The target was an outer membrane protein of a cobalt-zinc-cadmium efflux system from Betaproteobacteria, possibly a single domain of it.

Target sequence: MNKALDEQIATDLWLKTELVQAYEALSAVQNEIGVLRNEILPAARSAFEVTNKGYELGRFSFLEVLDAQRTLFQNQILHVRALANYQRLINEIERLIGRPLNRVLNQRTTNSSVVKDYEE

Starting binder sequence: EEEEEEEEEEEEEIEEALKTALKQLKILEKKLEENGQDVDKWAKKIKKLLKLLAKKDFDGILEQFEEVEELIDSIIEEPEE

A model of the two together, with the target as the first chain:
Amino acid sequence: MNKALDEQIATDLWLKTELVQAYEALSAVQNEIGVLRNEILPAARSAFEVTNKGYELGRFSFLEVLDAQRTLFQNQILHVRALANYQRLINEIERLIGRPLNRVLNQRTTNSSVVKDYEE
Amino acid sequence: EEEEEEEEEEEEEIEEALKTALKQLKILEKKLEENGQDVDKWAKKIKKLLKLLAKKDFDGILEQFEEVEELIDSIIEEPEE
Repeated sequence: MNKALDEQIATDLWLKTELVQAYEALSAVQNEIGVLRNEILPAARSAFEVTNKGYELGRFSFLEVLDAQRTLFQNQILHVRALANYQRLINEIERLIGRPLNRVLNQRTTNSSVVKDYEE
Repeated sequence: EEEEEEEEEEEEEIEEALKTALKQLKILEKKLEENGQDVDKWAKKIKKLLKLLAKKDFDGILEQFEEVEELIDSIIEEPEE
């Protein structure tokens, strides 16, 4: 009966489970940020701009403009929360693996060589 | 050093997103004033948010944004007496 070995196996399983869960959450947050950045926020901005212009022209009420502005504001908050969650998840994964993780959300350091998998 | 630069850029993205939301609050404040609403609460919220942003207290900013959403909701739904 080897209780020390059983405890090591349980600890290894726990760590793998935590890492899988963290990577799955990271993937979900990355998708959320992409949808917010590329689809939801542009649509909410456009809707606000149209409604605001219509308000200035007398076609929309103040409450309609306020509602459009509320929708845009709510999505801006969701975007900030998603960015903060991304940072939190990266920090957790780095803590669990003991080394830095490559961060792709901000692509200031984008290298086109990733596209060059094939040689000539 | 390059890894530190990436972390600073991500913090800058969060900060820029927060600045964008604050600009919307200033626009909202002007519309409230044009429609005869009392903007004293809004001016105080914007001032508090700017102080929190200068301290980079992002959690505090997000908490204040929740209160702002409630203020907007109360105006749209009309206050209950």

All structures and binding effects described here were computed, and none was measured.

The first variant put leucine in place of Lys31, in the binder's first helix, and predicted binding was improved. The lysine had hydrogen-bonded to the target's Asn52 and rested on Val65. Leucine gave up that bond but packed against the target's Tyr55, Phe62, Val65 and Leu66, a largely nonpolar patch that probably suited it better than a charged side chain. This variant became the template.

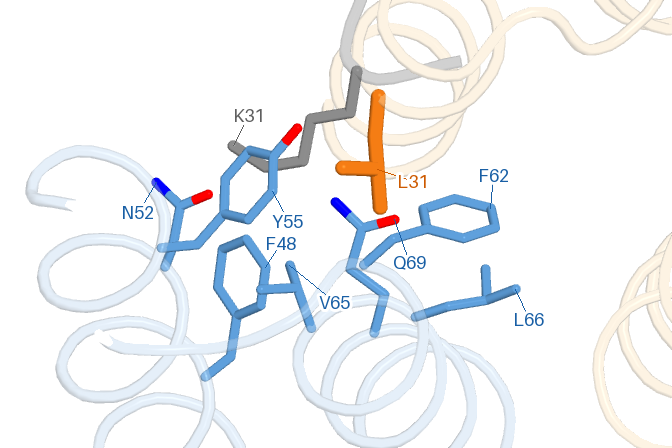
Leucine (orange) in place of the binder's Lys31 (gray), with target residues including Tyr55, Phe62, Val65 and Leu66 in blue. Throughout, dashed lines are the polar contacts of just the one model drawn; some don't hold up in repeat predictions, and the text doesn't count them.

Aspartate in place of both Glu3 and Glu34 left predicted binding essentially unchanged, and the template stayed. Asp3 only grazed the target's Pro100, while position 34 lost a faint contact with its Tyr55. Both mutations kept the charge at sites that were hardly engaged.

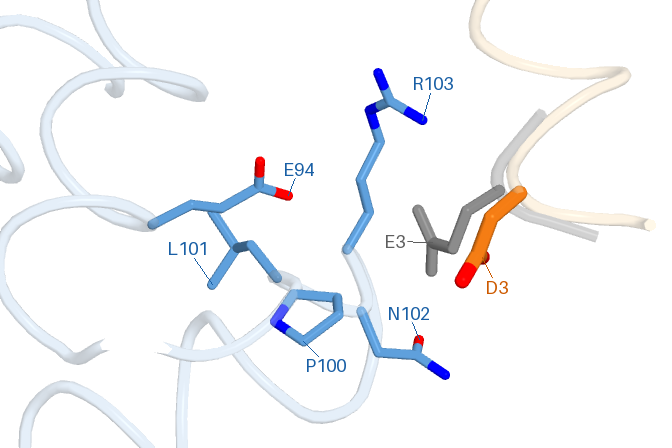
Aspartate in place of the binder's Glu3, with the target's Pro100 and Arg103.

Tyrosine in place of Leu31, with serine in place of Asp73, was expected to reduce affinity. Tyr31 reached the target's Asn52 and hydrogen-bonded to Glu56, but left Phe62 and Leu66. In the binder's third helix, Ser73 made a hydrogen bond to the target's Arg70 where aspartate had formed a salt bridge. Either the lost nonpolar packing or the lost charge pair could have been responsible, and neither mutation was kept.

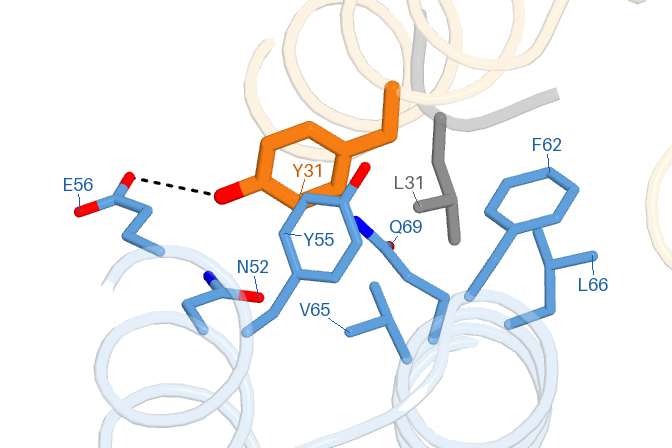
Tyrosine in place of the binder's Leu31, with the target's Asn52, Tyr55, Glu56 and Phe62.

The next variant combined isoleucine in place of Glu1, tryptophan in place of Ile14, methionine in place of Leu18 and glutamine in place of Leu62. By the model, it was less likely to bind and was dropped. Trp14 extended the contact with the target's Leu83 to Val80 and Ala84, while position 1 remained unengaged. However, both replaced leucines had packed on the target's Val80, and now Met18 only brushed it and Gln62 only brushed Arg81. Losing those leucines may have outweighed the larger ring.

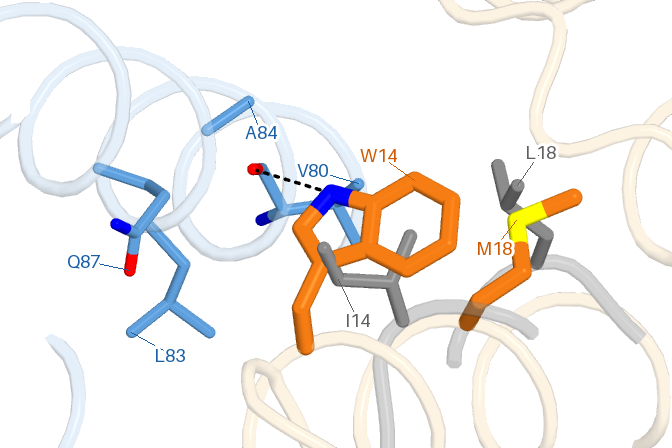
Tryptophan and methionine in place of the binder's Ile14 and Leu18, with the target's Val80, Leu83 and Ala84.

With isoleucine in place of Ala21 and phenylalanine in place of Ile76, predicted affinity increased. Ala21 had touched the target's Gln76, and the larger isoleucine also reached Phe73 and Val80. The binder's Phe76 kept its predecessor's contacts with the target's Leu66 and Arg70 and added Asp67. Both mutations plausibly filled space with nonpolar bulk, though their shares could not be separated. Both entered the template.

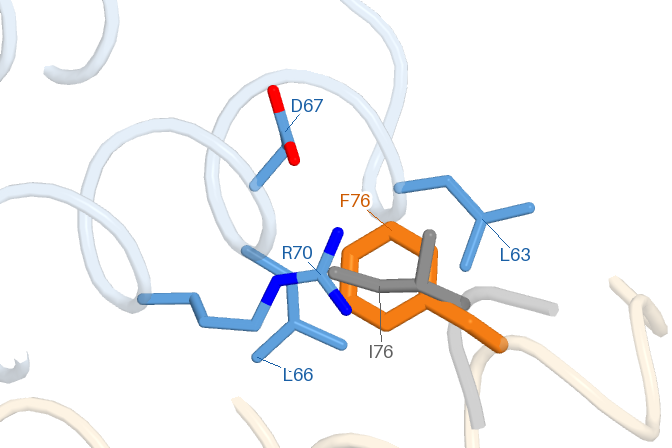
Phenylalanine in place of the binder's Ile76, with the target's Leu63, Leu66, Asp67 and Arg70.

Alanine in place of Glu3, isoleucine in place of Glu10, phenylalanine in place of Trp42 and alanine in place of Pro79 were together expected to enhance affinity. Ile10 packed on the target's Tyr86 and Gln87, which glutamate had only skimmed. Ala79 settled against the target's Phe62 and Leu63, where proline had scarcely reached Leu63, and the binder's Glu80 now met Leu63 too. Position 3 lost a salt bridge to the target's Arg103, and position 42 stayed off the interface. Closer packing at both ends of the site was a plausible cause, and the whole set was carried forward.

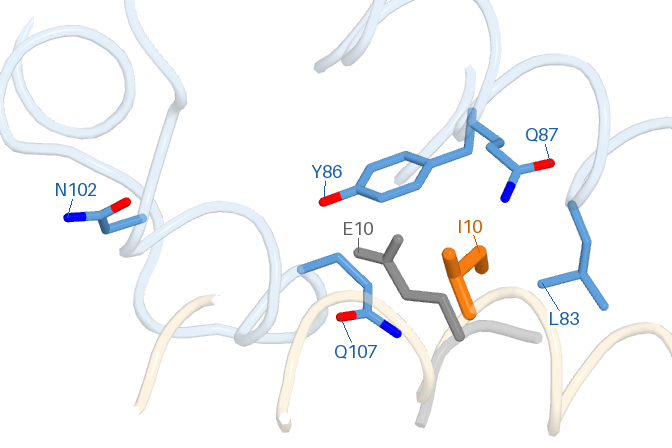
Isoleucine in place of the binder's Glu10, with the target's Leu83, Tyr86 and Gln87.

Predicted binding was reduced by isoleucine in place of Ala17 together with valine in place of Ile46, so the template stood. Ile17 pressed on the target's His79 and Val80, which alanine had only approached, and position 46 made no steady target contact either way. Farther along the first helix, Gln24 lost its hydrogen bond and packing with the target's Gln69.

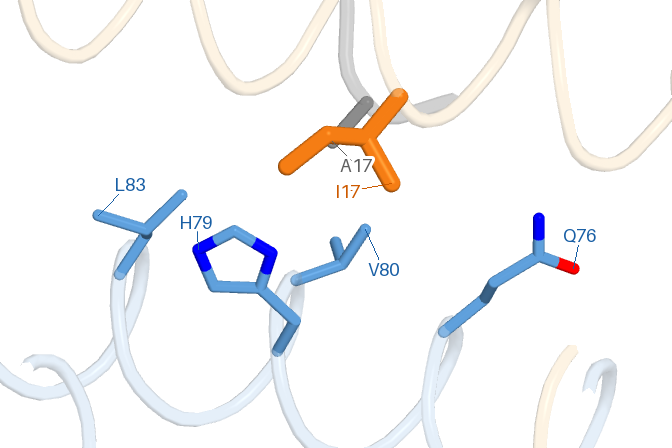
Isoleucine in place of the binder's Ala17, with the target's Gln76, His79, Val80 and Leu83.

Isoleucine in place of Ala17 was then paired with glutamate in place of Asp73, and predicted affinity decreased. Glu73 preserved the salt bridge to the target's Arg70. Ile17 made the same contacts as before, and the binder's Gln24 again parted from the target's Gln69. The shared isoleucine was the likeliest cause, perhaps because its bulk shifted the helix, although it was never tested alone. This pair was also discarded.

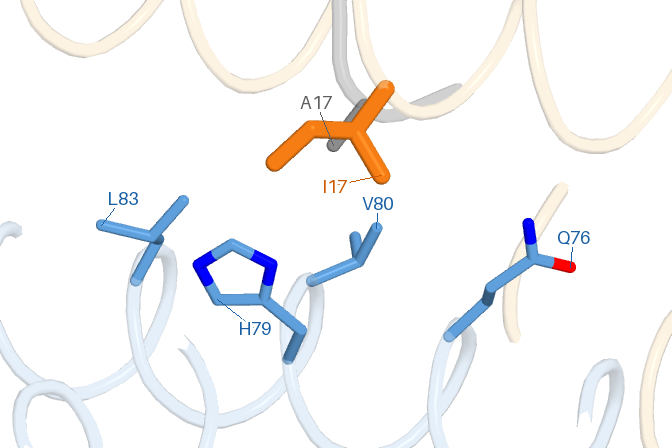
Isoleucine in place of the binder's Ala17 in this variant, with the target's His79 and Val80.

Aspartate in place of Ser74 made no appreciable difference to predicted binding and was not adopted. Neither side chain held a contact with the target, so the added charge had no evident partner.

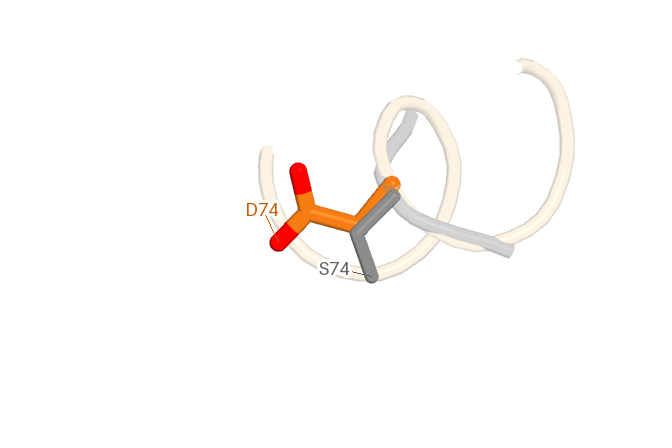
Aspartate in place of the binder's Ser74, with no target residue near enough to show.

With leucine in place of Phe65, the binder was about as likely to bind, by the model. Leucine covered the target's Phe73 and Ile77 as the ring had, suggesting that nonpolar packing here did not require an aromatic side chain. The template retained phenylalanine.

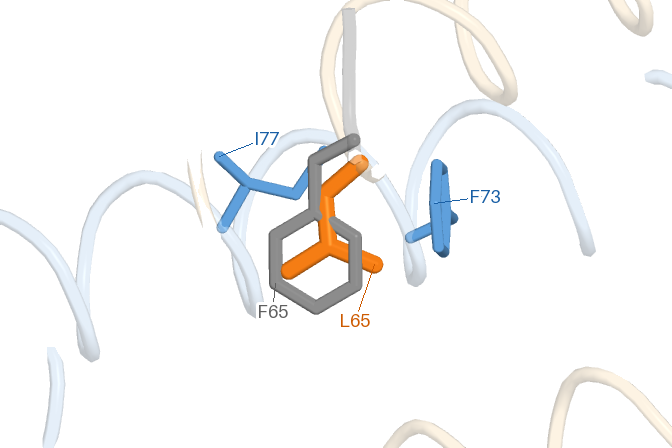
Leucine in place of the binder's Phe65, with the target's Phe73 and Ile77.

Proline in place of Glu6 and glutamine in place of Ala79 left predicted affinity about level, and neither was kept. Position 6 lost a marginal contact with the target's Asn102. Gln79 still packed on the target's Phe62 but no longer on Leu63, so that contact of the alanine appeared dispensable.

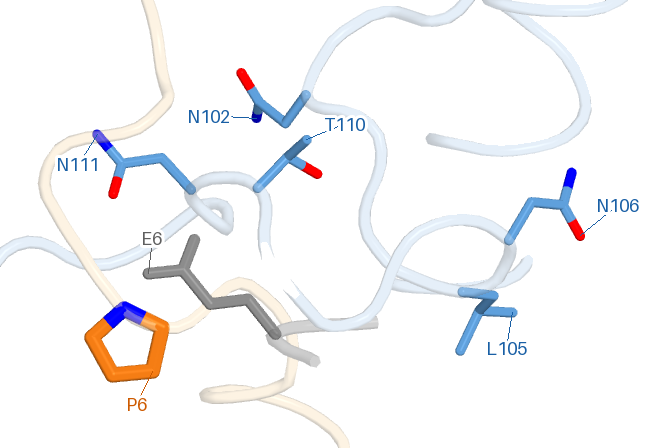
Proline in place of the binder's Glu6, with the target's Asn102, Leu105 and Asn106.

Phenylalanine in place of Gln37, in a binder loop, left predicted binding much the same and was not retained. The ring packed on the target's Phe62, which glutamine had barely reached. The binder's Gln24 lost its hydrogen bond to the target's Gln69, which either offset the gain or mattered little.

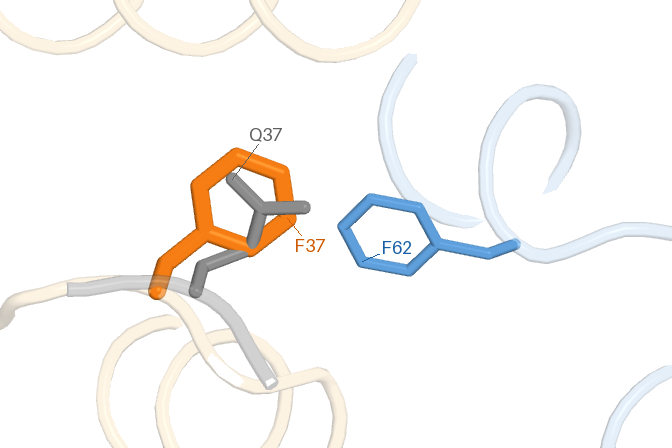
Phenylalanine in place of the binder's Gln37, with the target's Phe62.

Lysine in place of Ala3 and proline in place of Glu5 were expected to have little effect on affinity. Neither position held the target before or after, although the binder's Glu4 came to rest on the target's Pro100. The template stayed as it was.

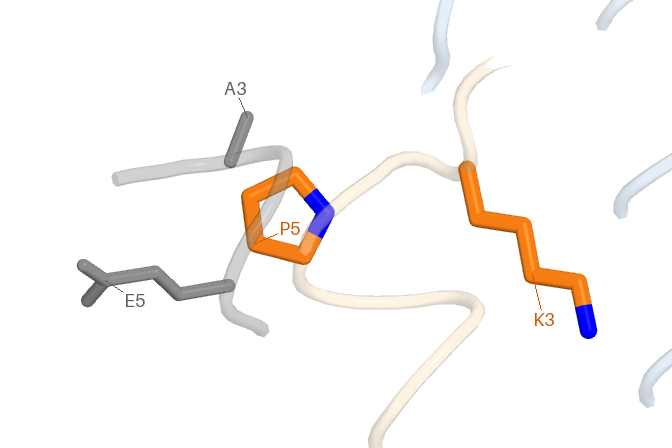
Lysine and proline in place of the binder's Ala3 and Glu5, with the old binder overlaid on the new pose and no target residue near enough to show.

Another variant carried aspartate in place of Ile21, tyrosine in place of Leu31, glutamine in place of Glu66 and tyrosine in place of Phe76. Predicted affinity decreased sharply, and it was dropped. Asp21 hydrogen-bonded to the target's Gln76 but abandoned Phe73. Tyr31 again bonded to the target's Glu56, this time keeping Phe62, while Gln66 was as marginal as the glutamate had been. Tyr76 lost the target's Asp67 and Arg70, and the binder's Leu18 and Gln24 slipped off the target's Val80 and Gln69, respectively. A charge beside a nonpolar surface may have been especially costly, but no single mutation could be blamed.

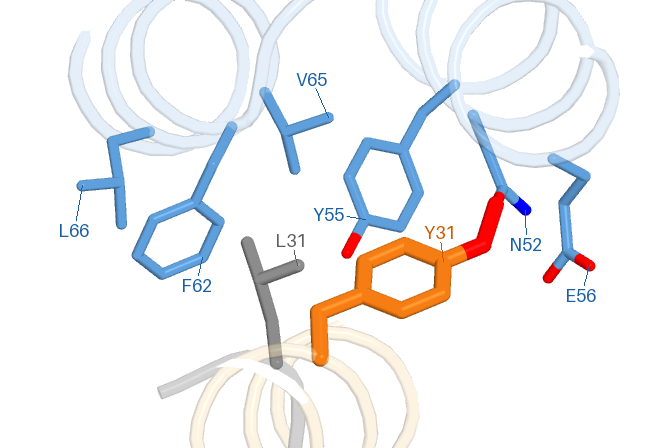
Tyrosine in place of the binder's Leu31, with the target's Asn52, Tyr55, Glu56, Phe62 and Val65.

Predicted binding was essentially unchanged with aspartate in place of Glu4 and lysine in place of Glu7, and the template was kept. Position 4 stayed free. Unlike the glutamate, Lys7 engaged the target, forming a salt bridge with Glu94 and hydrogen bonds with Gln87 and Asn91. Such bonds at the rim may have offered little over contact with water.

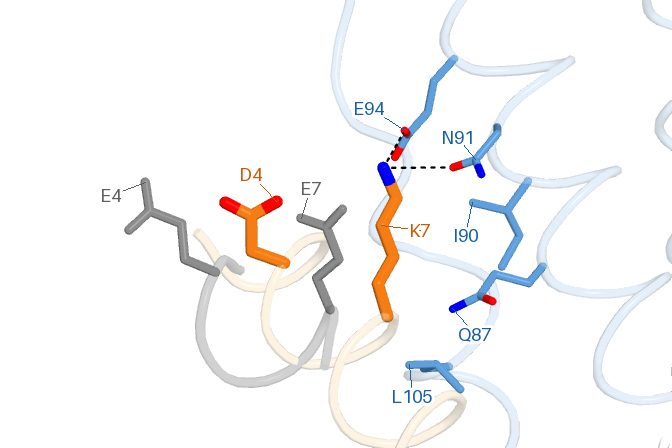
Lysine and aspartate in place of the binder's Glu7 and Glu4, with the target's Gln87, Asn91 and Glu94.

Arginine in place of Glu9, phenylalanine in place of Ile10, lysine in place of Ile21 and alanine in place of Glu69 made the binder far less likely to bind, by the model. Position 9 remained unengaged, and Phe10 kept the target's Tyr86 while trading Gln87 for Leu83. Lys21 met the target's Val80 and bonded to the backbone of Gln76, but left Phe73. Ala69 lost the target's Ile77, and the binder's Leu18 again came off Val80. Charges of either sign at position 21 had now accompanied large predicted losses, which suggested a need for a nonpolar residue, though other mutations were present each time. None of these mutations was kept.

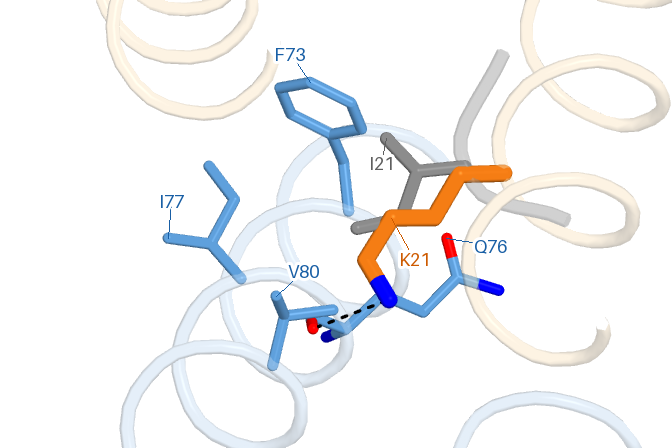
Lysine in place of the binder's Ile21, with the target's Phe73, Gln76, Ile77 and Val80.

The best design was therefore the standing template, with Ala3, Ile10, Ile21, Leu31, Phe42, Phe76 and Ala79. By the model, it was far more likely to bind than the starting binder, and its interface was predicted with confidence.

Final binder sequence: EEAEEEEEEIEEEIEEALKTILKQLKILEKLLEENGQDVDKFAKKIKKLLKLLAKKDFDGILEQFEEVEELIDSIFEEAEE

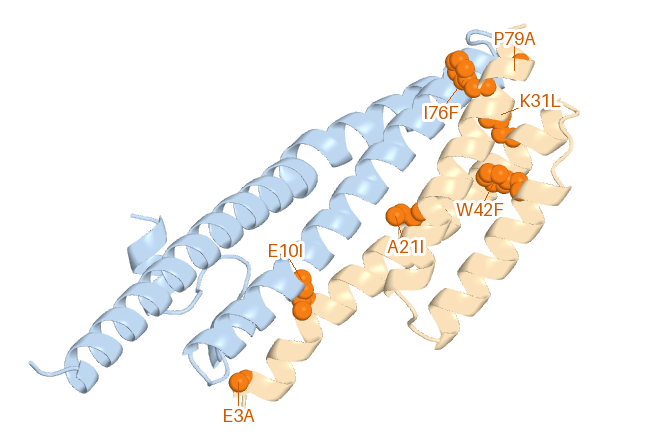
The final complex, with the target in pale blue, the binder in pale orange and the mutated side chains as orange spheres.

The predictions favored nonpolar side chains along the binder's first and third helices. Leucine at 31, the only mutation to improve predicted binding alone, suited the target's Tyr55, Phe62 and Val65. The target's Phe73 was covered by the binder's Ile21, Leu25, Val68, Ile72 and Phe65, where leucine also served. The binder's Ile10 lay on the target's Tyr86, Ile14 on Leu83, Leu18 on Val80, and Phe76 across Leu63, Leu66 and Arg70. Among polar contacts, the design retained acids at 13 and 73 facing the target's Arg37 and Arg70, and amides at 24 and 35 bonding to its Gln69 and Tyr55.

Although the evidence came from combined mutations, the predictions argued against a charge at binder position 21, isoleucine at 17, tyrosine at 31, and giving up the leucines at 18 and 62. Mutations near the binder's N-terminus, even those adding polar bonds, offered little predicted gain.